Biochemist: A phenylalanine on a loop is the most distinctive residue of this site on our target, a DUF3152 domain-containing protein from a viral metagenome.

The target sequence is: MKTIKVMITPDNDVIQKYSIRNPAQIEFFIVAYLNDPNGWSKKGYFFMPVFSNADVRIRLSSPETILNKCGLPTGLSCAELGGHNMYLNADRWFHGASKSKLSLDDYRQYMVSHEIGHILGFDHEQCPCKGCPAPIMLQQTLGIGQCKPNTKVR

The starting minibinder, 90 residues long, is: MKELQAKLHRKELKLFAIIVFLKFKLGDLQGDAKDAEAEGDYGRAEKKKAKAKIVEKEIEKVKKPYEGAHKALEVVDAEVAKEEAAEASQ

The two are predicted to dock like this:
């Protein structure tokens, strides 16, 4: 089993925008999503929350920050392929993505599992067949095509 | 060693959950103090702030065994990696 040290930080502008009284709640949920039994834990990963010396920095960030860091259109999260930085889109965290056809809780699970997958070195996948569960590495935020919504790592 | 590794992972996540629960309590107390100040109830605000300081001390007490779990996991993870490498070569 491979332990990955993570440090999770909601950005200050996000805390202010969403009037977050308790940032630790978001940290807890992200750790829970990272270590979901149906997530990357199935592949032998354990994500250990730390206060310093992290392998991966996970930020809950504004779309403006993500555009600045990753050059991506509004509405997406990003992560460095095989890298150390992961940026979760705060607007998606709070509102989800209707095109994904996931509930808010399931969208958060998908978002976390998808982006950490890039950190682990996995690139985007396409829907493999009509009615199949979407691969976790499908860009489900933008729509799932002919697949079914899915949050599980295969 | 894999059983010990799994046990330490669960212990570490349990201690993290305790820290998060205490941070919820702290945030609620701090918010209550802020609300009381906005209402002009400075007595209630000071009582909430005093309770918040107690919770802060409890958080620091839990951080010590939490950090200890990290150190133990570094050792155990290394031993499991050796065991898995040996198993893969069989």
């Amino acid at each position: 089993m491979k332990t990955i040290k993570v440090m999770i930080t909601p950005d200050n502008d996000v805390i202010q925008k969403y009037s977050i009284r308790n940032p630790a709640q978001i940290e807890f949920f992200i750790v829970a999503y990272l270590n979901d039994p149906n997530g990357w834990s199935k592949k032998g990963y354990f994500f250990m929350p730390v206060f310093s010396n992290a392998d991966v920095r996970i930020r809950l960030s504004s779309p403006e920050t993500i555009l600045n860091k990753c050059g991506l259109p509004t509405g997406l999260s990003c992560a460095e392929l095989g890298g150390h930085n992961m940026y979760l889109n705060a607007d998606r965290w709070f509102h989800g993505a209707s095109k994904s056809k996931l509930s808010l809780d399931d969208y958060r699970q998908y978002m976390v599992s998808h982006e950490i997958g890039h950190i682990l070195g996995f690139d985007h996948e396409q829907c493999p067949c009509k009615g199949c569960p979407a691969p976790i590495m499908l860009q489900q935020t933008l729509g799932i095509g002919q697949c079914k919504p899915n949050t599980k790592v295969r | 060693m894999k059983e010990l590794q799994a046990k330490l992972h669960r212990k570490e996540l349990k201690l993290f959950a305790i820290i998060v629960f205490l941070k919820f309590k702290l945030g609620d107390l701090q918010g209550d103090a802020k609300d009381a100040e906005a209402e002009g109830d400075y007595g209630r605000a000071e009582k909430k702030k005093a309770k918040a300081k107690i919770v802060e001390k409890e958080i620091e007490k839990v951080k010590k065994p939490y950090e200890g779990a990290h150190k133990a996991l570094e050792v155990v993870d290394a031993e499991v990696a050796k065991e898995e490498a040996a198993e893969a070569s069989q």

How should I take what follows?

Structural biologist: Every structure and outcome here is computed from a model, so it is plausible but unconfirmed by measurement. Each mutant is compared with the parent sequence, meaning the best binder so far.

Biochemist: What does Q to Y at position 5, in the binder's first helix, do?

Structural biologist: Predicted binding is weaker. A flexible amide becomes a bulky aromatic ring, but neither version has a reliable placement on the target, so I cannot point to a contact.

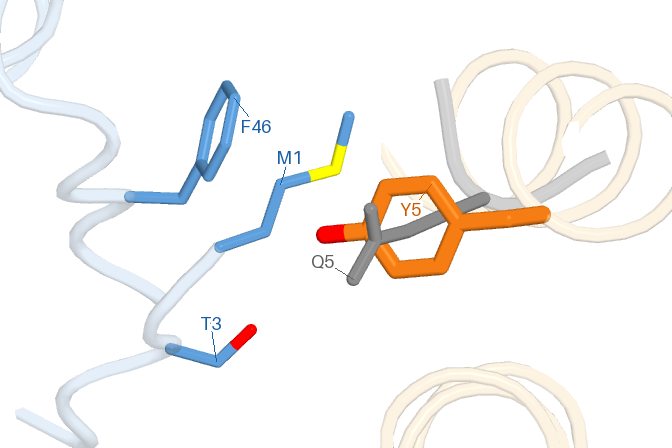
Q to Y at binder position 5, with the old side chain gray, the new one orange, and target residues M1, T3 and F46 blue. These views use one predicted model apiece and draw its polar contacts as dashes; the description keeps to bonds found in a majority of the models.

Biochemist: And K to I at position 23?

Structural biologist: That mutant scores below the parent sequence. The first helix trades a positive charge for a branched hydrocarbon, and how either version docks is uncertain.

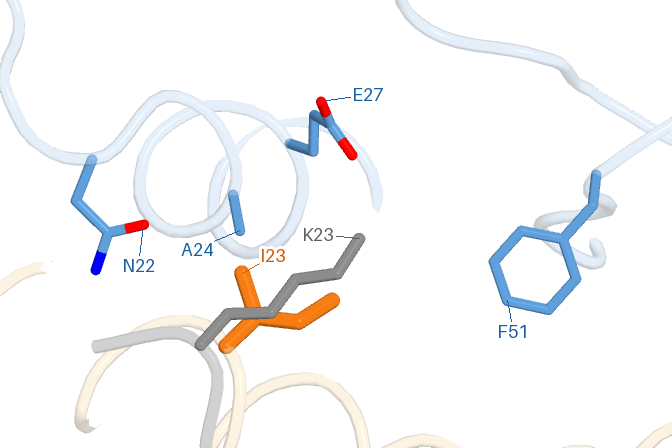
K to I at position 23, with target N22, A24, E27 and F51.

Biochemist: What about F to K at position 16?

Structural biologist: The modelled interaction gets weaker. Replacing a ring with a charged chain may remove useful hydrophobic surface from the first helix, though there are no dependable contacts to support that inference.

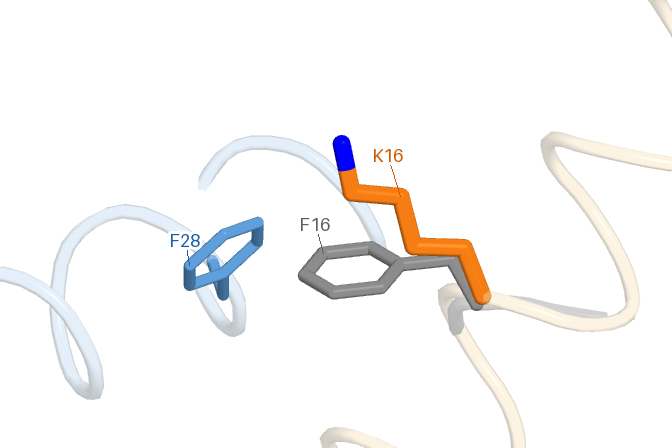
F to K at position 16, with the old binder laid onto the new pose beside target F28.

Biochemist: Suppose we combine H to R at position 9 with D to R at position 28.

Structural biologist: The pair is inferior by the score. Both swaps make the first helix more positive, but their effects cannot be separated, and the docking stays unresolved.

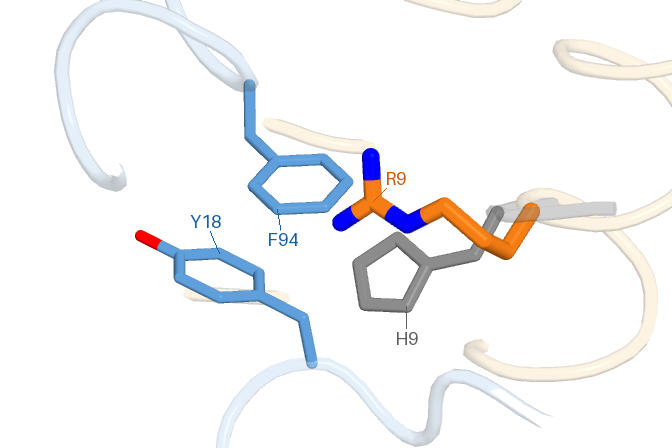
H to R at position 9, with the old binder laid onto the new pose beside target Y18 and F94.

Biochemist: How about D to G at position 28 with D to L at position 32?

Structural biologist: Predicted binding is weaker. The first helix loses acidic side chains, and glycine may loosen it, but without a trustworthy pose I cannot blame either swap.

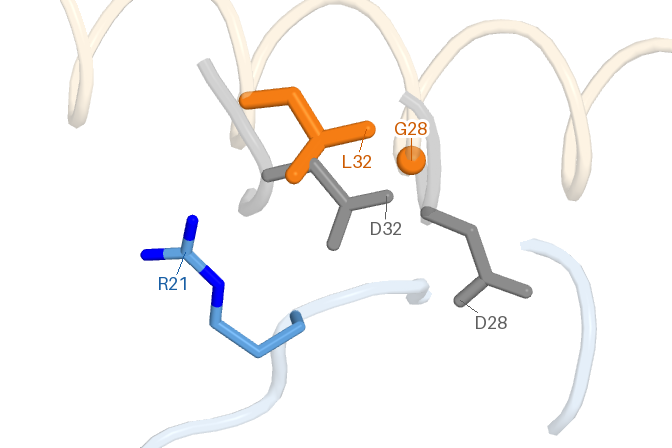
D to G at position 28 and D to L at position 32, with target R21.

Biochemist: What does H to Q at position 9 do alone?

Structural biologist: It scores below the parent sequence. Glutamine can still form hydrogen bonds but lacks the ring. The model settles on partners for neither residue.

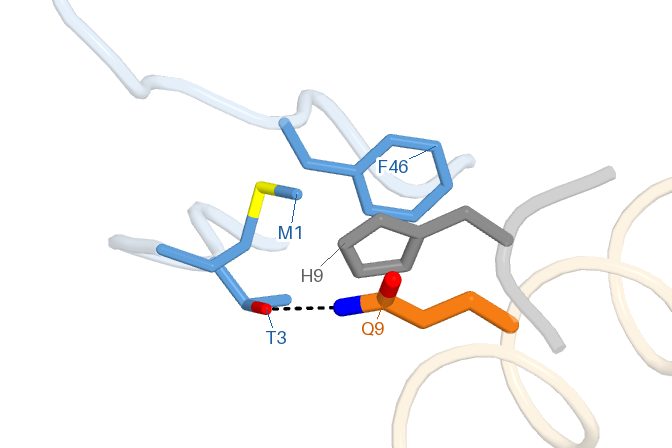
H to Q at position 9, with target M1, T3 and F46.

Biochemist: And H to N at position 9?

Structural biologist: This is also inferior by the score, with the placement still uncertain. Since neither the longer nor the shorter amide stands in for histidine, polarity alone is perhaps not enough here.

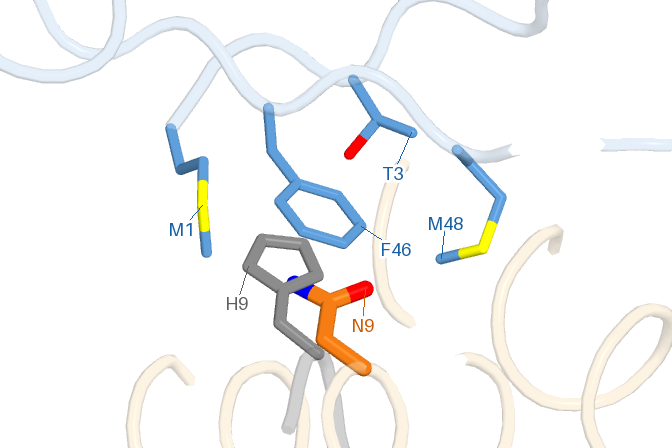
H to N at position 9, with target M1, T3, F46 and M48.

Biochemist: What happens with L to F at position 13?

Structural biologist: The modelled interaction gets weaker. This first-helix position stays hydrophobic and grows bulkier, but the docking is too doubtful to show whether size is the trouble.

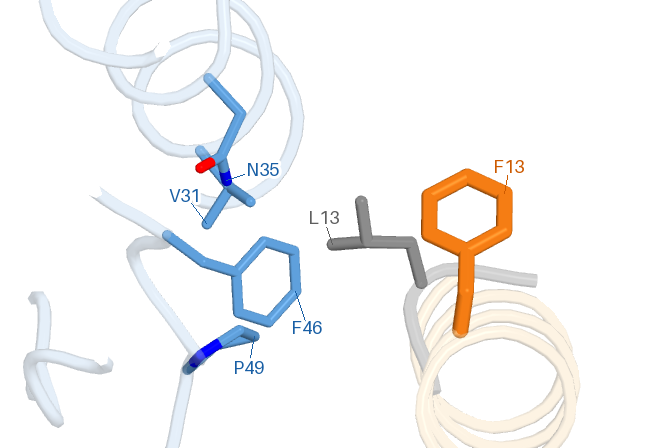
L to F at position 13, with target V31, N35, F46 and P49.

Biochemist: In the second helix, what about E to L at position 84?

Structural biologist: It scores below the parent sequence, which is still the starting design. A negative charge disappears near the binder's end, and no reliable contacts explain the result.

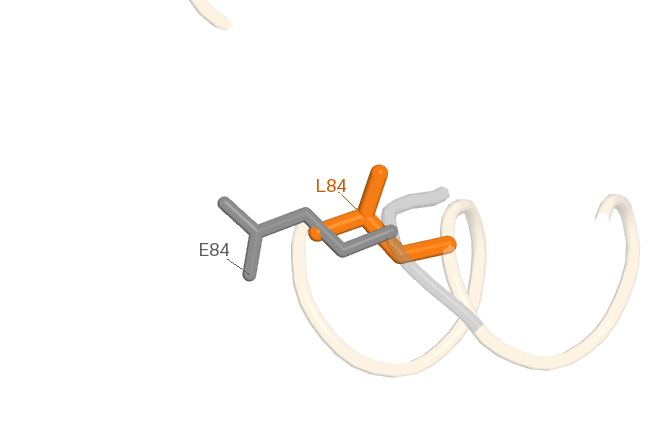
E to L at position 84, with the old binder laid onto the new pose and no target residue close enough to draw.

Biochemist: Take V to M at position 20 together with G to S at position 27.

Structural biologist: Predicted binding is stronger, and both swaps enter the parent sequence. The first helix now has a defined place on the target. Binder M20 lies against target A24, F28 and the loop phenylalanine, F51, while binder S27 hydrogen-bonds to the backbone of target R21. Methionine probably reaches farther across this hydrophobic patch than valine, and serine supplies a hydroxyl that glycine lacks. Neither can take the credit alone.

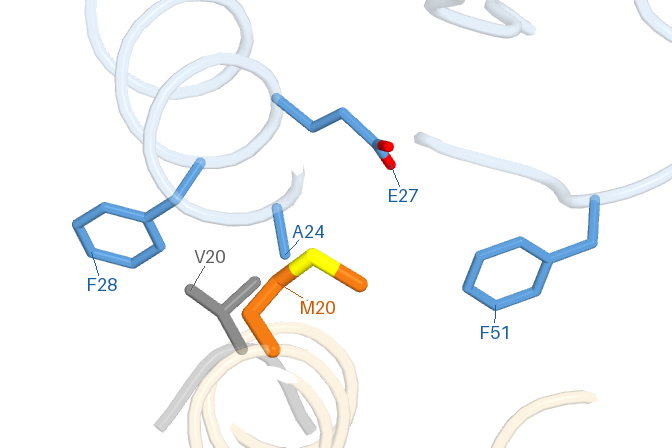
V to M at position 20, with target A24, E27, F28 and F51.

Biochemist: On that background, what does E to L at position 84 do?

Structural biologist: Again it is inferior by the score. Binder E84 only grazes target M1, and with leucine the pose becomes uncertain. So slight a contact hardly explains the loss.

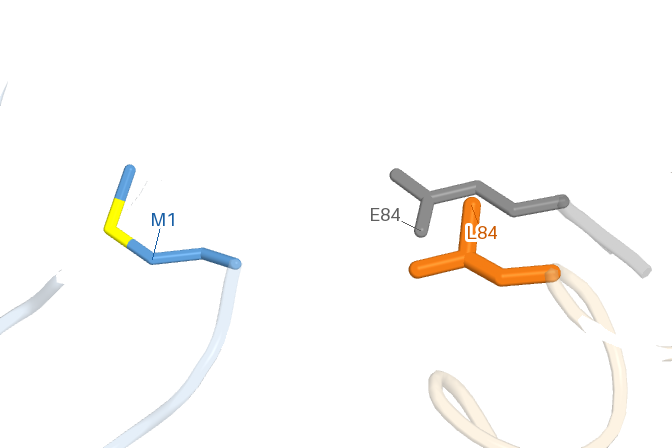
E to L at position 84, with target M1.

Biochemist: What about F to M at position 24?

Structural biologist: This mutant scores far above the parent sequence and replaces it. From the first helix, both side chains rest against target N22, A24 and Q25, where a loop meets a helix. The partners are unchanged, so my inference is that flexible methionine fits this surface better than a rigid ring.

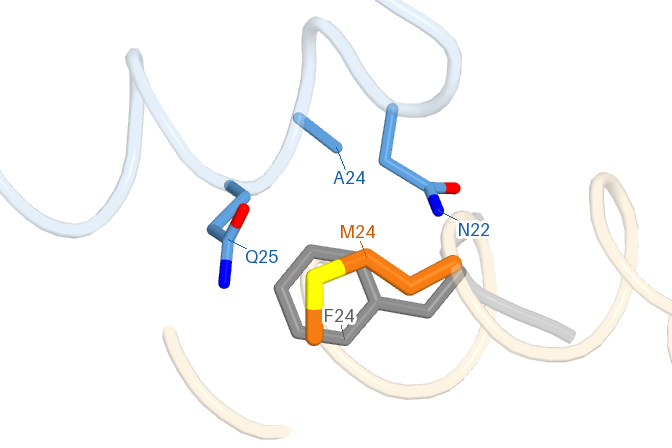
F to M at position 24, with target N22, A24 and Q25.

Biochemist: And M to Q at position 24?

Structural biologist: Predicted binding is far weaker, so methionine stays. Its packing against target N22, A24 and Q25 gives way to an uncertain pose. Glutamine is similar in length but polar, and phenylalanine is nonpolar but bulky, which suggests that the position needs both pliability and hydrophobicity.

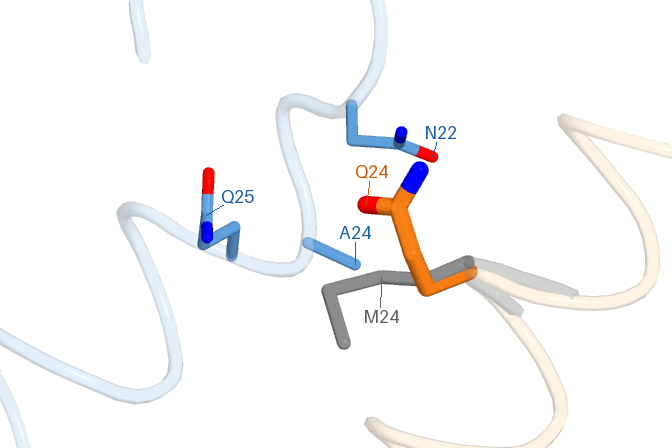
M to Q at position 24, with the mutant laid onto the earlier design's pose beside target N22, A24 and Q25.

Biochemist: How does G to Y at position 31 fare?

Structural biologist: The modelled interaction gets stronger, and the swap is kept. Glycine scarcely reaches target R21, whereas tyrosine packs against it. A ring suits arginine's long chain and flat charged end, and replacing glycine may also steady the first helix. Elsewhere, binder K63 gains contact with target F51, while binder H70 leaves target V50.

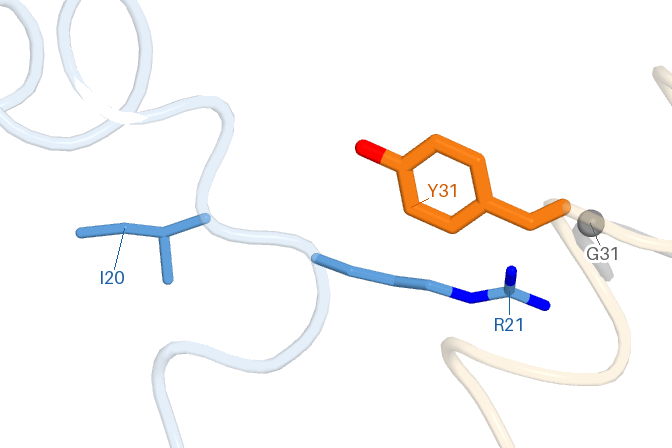
G to Y at position 31, with target I20 and R21.

Biochemist: What does D to F at position 28 do?

Structural biologist: It scores far below the parent sequence. Binder D28 hydrogen-bonds to target N22, and with phenylalanine the model no longer places the binder reliably. The ring cannot make that bond, which is a likely reason.

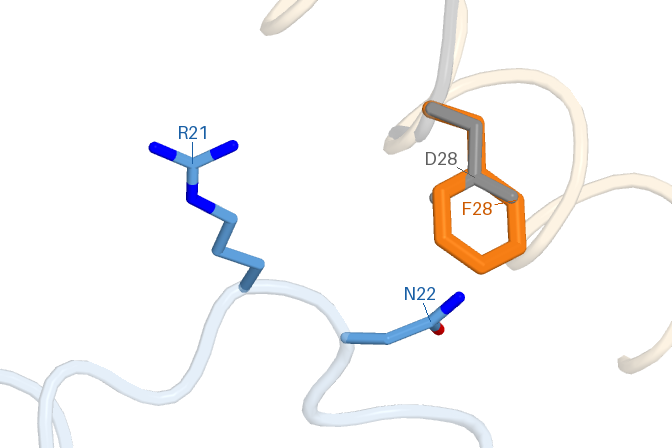
D to F at position 28, with target R21 and N22.

Biochemist: Consider H to F at position 9 with Y to A at position 66.

Structural biologist: Together they are far inferior by the score. Binder H9 touches target M1 and F46, and F9 extends that to T3, F47 and M48. On the second helix, however, Y66 hydrogen-bonds to the backbone of target P49 and lies against P49 and F51, while alanine holds no lasting contact. Binder M20 and K63 also lose target F51, and binder L13 shifts from target F46 to P49. Releasing the F51 loop may outweigh the added packing, though either swap could be responsible.

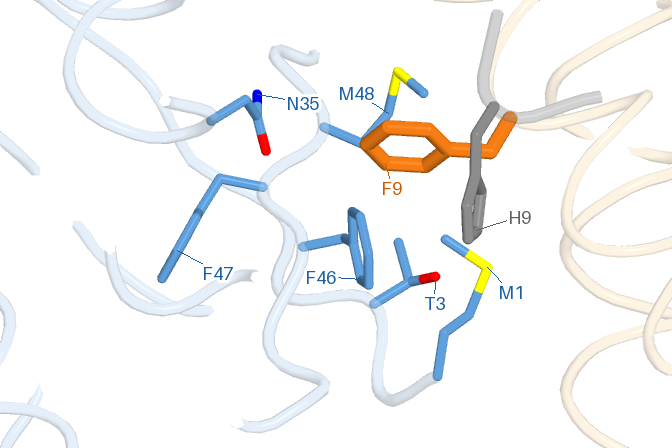
H to F at position 9, with target M1, T3, N35, F46, F47 and M48.

Biochemist: And Y to K at position 66?

Structural biologist: That mutant is superior by the score and becomes the parent sequence. Lysine keeps the hydrogen bond to the target's P49 backbone and the packing against F51, though it no longer packs against P49. Its amine suits a backbone carbonyl, and its hydrocarbon stem can lie along a ring. Binder L13 gains target P49, binder H70 moves from target M48 to K5, and binder L73 loses target F46. The slimmer side chain may let the helices settle differently.

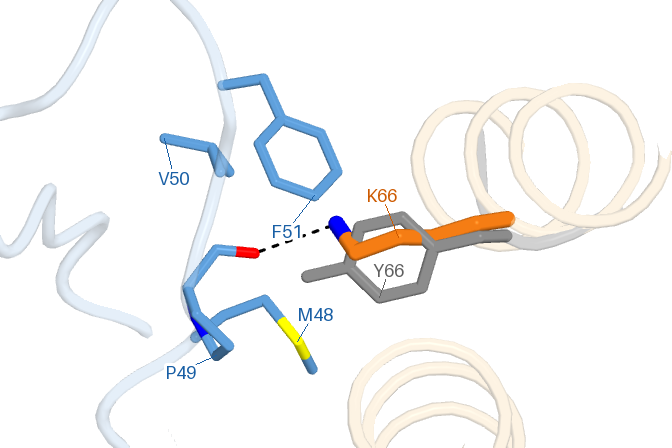
Y to K at position 66, with target M48, P49, V50 and F51.

Biochemist: Which design is best overall?

Structural biologist: The one carrying M20, M24, S27, Y31 and K66. It scores far above the start, and its interface is predicted with confidence.

Its sequence is: MKELQAKLHRKELKLFAIIMFLKMKLSDLQYDAKDAEAEGDYGRAEKKKAKAKIVEKEIEKVKKPKEGAHKALEVVDAEVAKEEAAEASQ

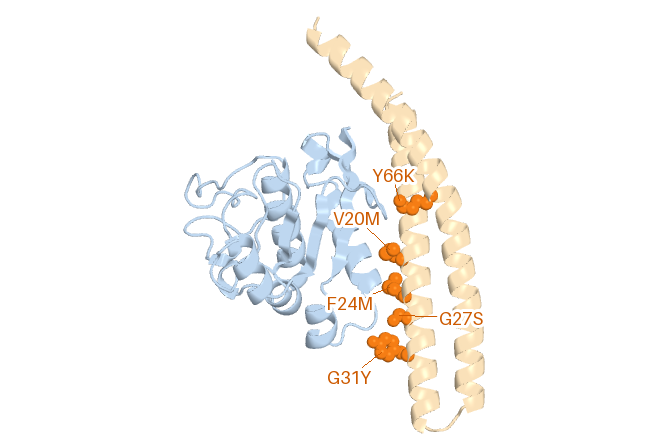
The whole final complex, with the target pale blue, the binder pale orange, and side chains that differ from the start as orange spheres.

Biochemist: So what does this target want from a binder?

Structural biologist: The predictions favor a helix with a hydrophobic middle. Binder F16, A17, I19 and M20 together cover the patch around target F28 and F51, and position 24 prefers flexible, nonpolar methionine against target N22, A24 and Q25.

At the target's R21 and N22 loop, they favor small hydrogen-bonding side chains, binder S27 and D28, followed by an aromatic Y31. Toward the helix's other end, binder Q5 bonds to the target's M1 backbone and binder H9 to target T3, while binder L13 meets target P49. On the second helix, position 66 appears to need a long hydrogen-bond donor that reaches the target's P49 backbone and covers F51, with lysine preferred to tyrosine.

The predictions argue most clearly against glutamine or phenylalanine at binder position 24, phenylalanine at 28, and phenylalanine at 9 paired with alanine at 66. With less structural explanation, they also disfavor tyrosine at 5, amides at 9, phenylalanine at 13, lysine at 16, isoleucine at 23 and leucine at 84.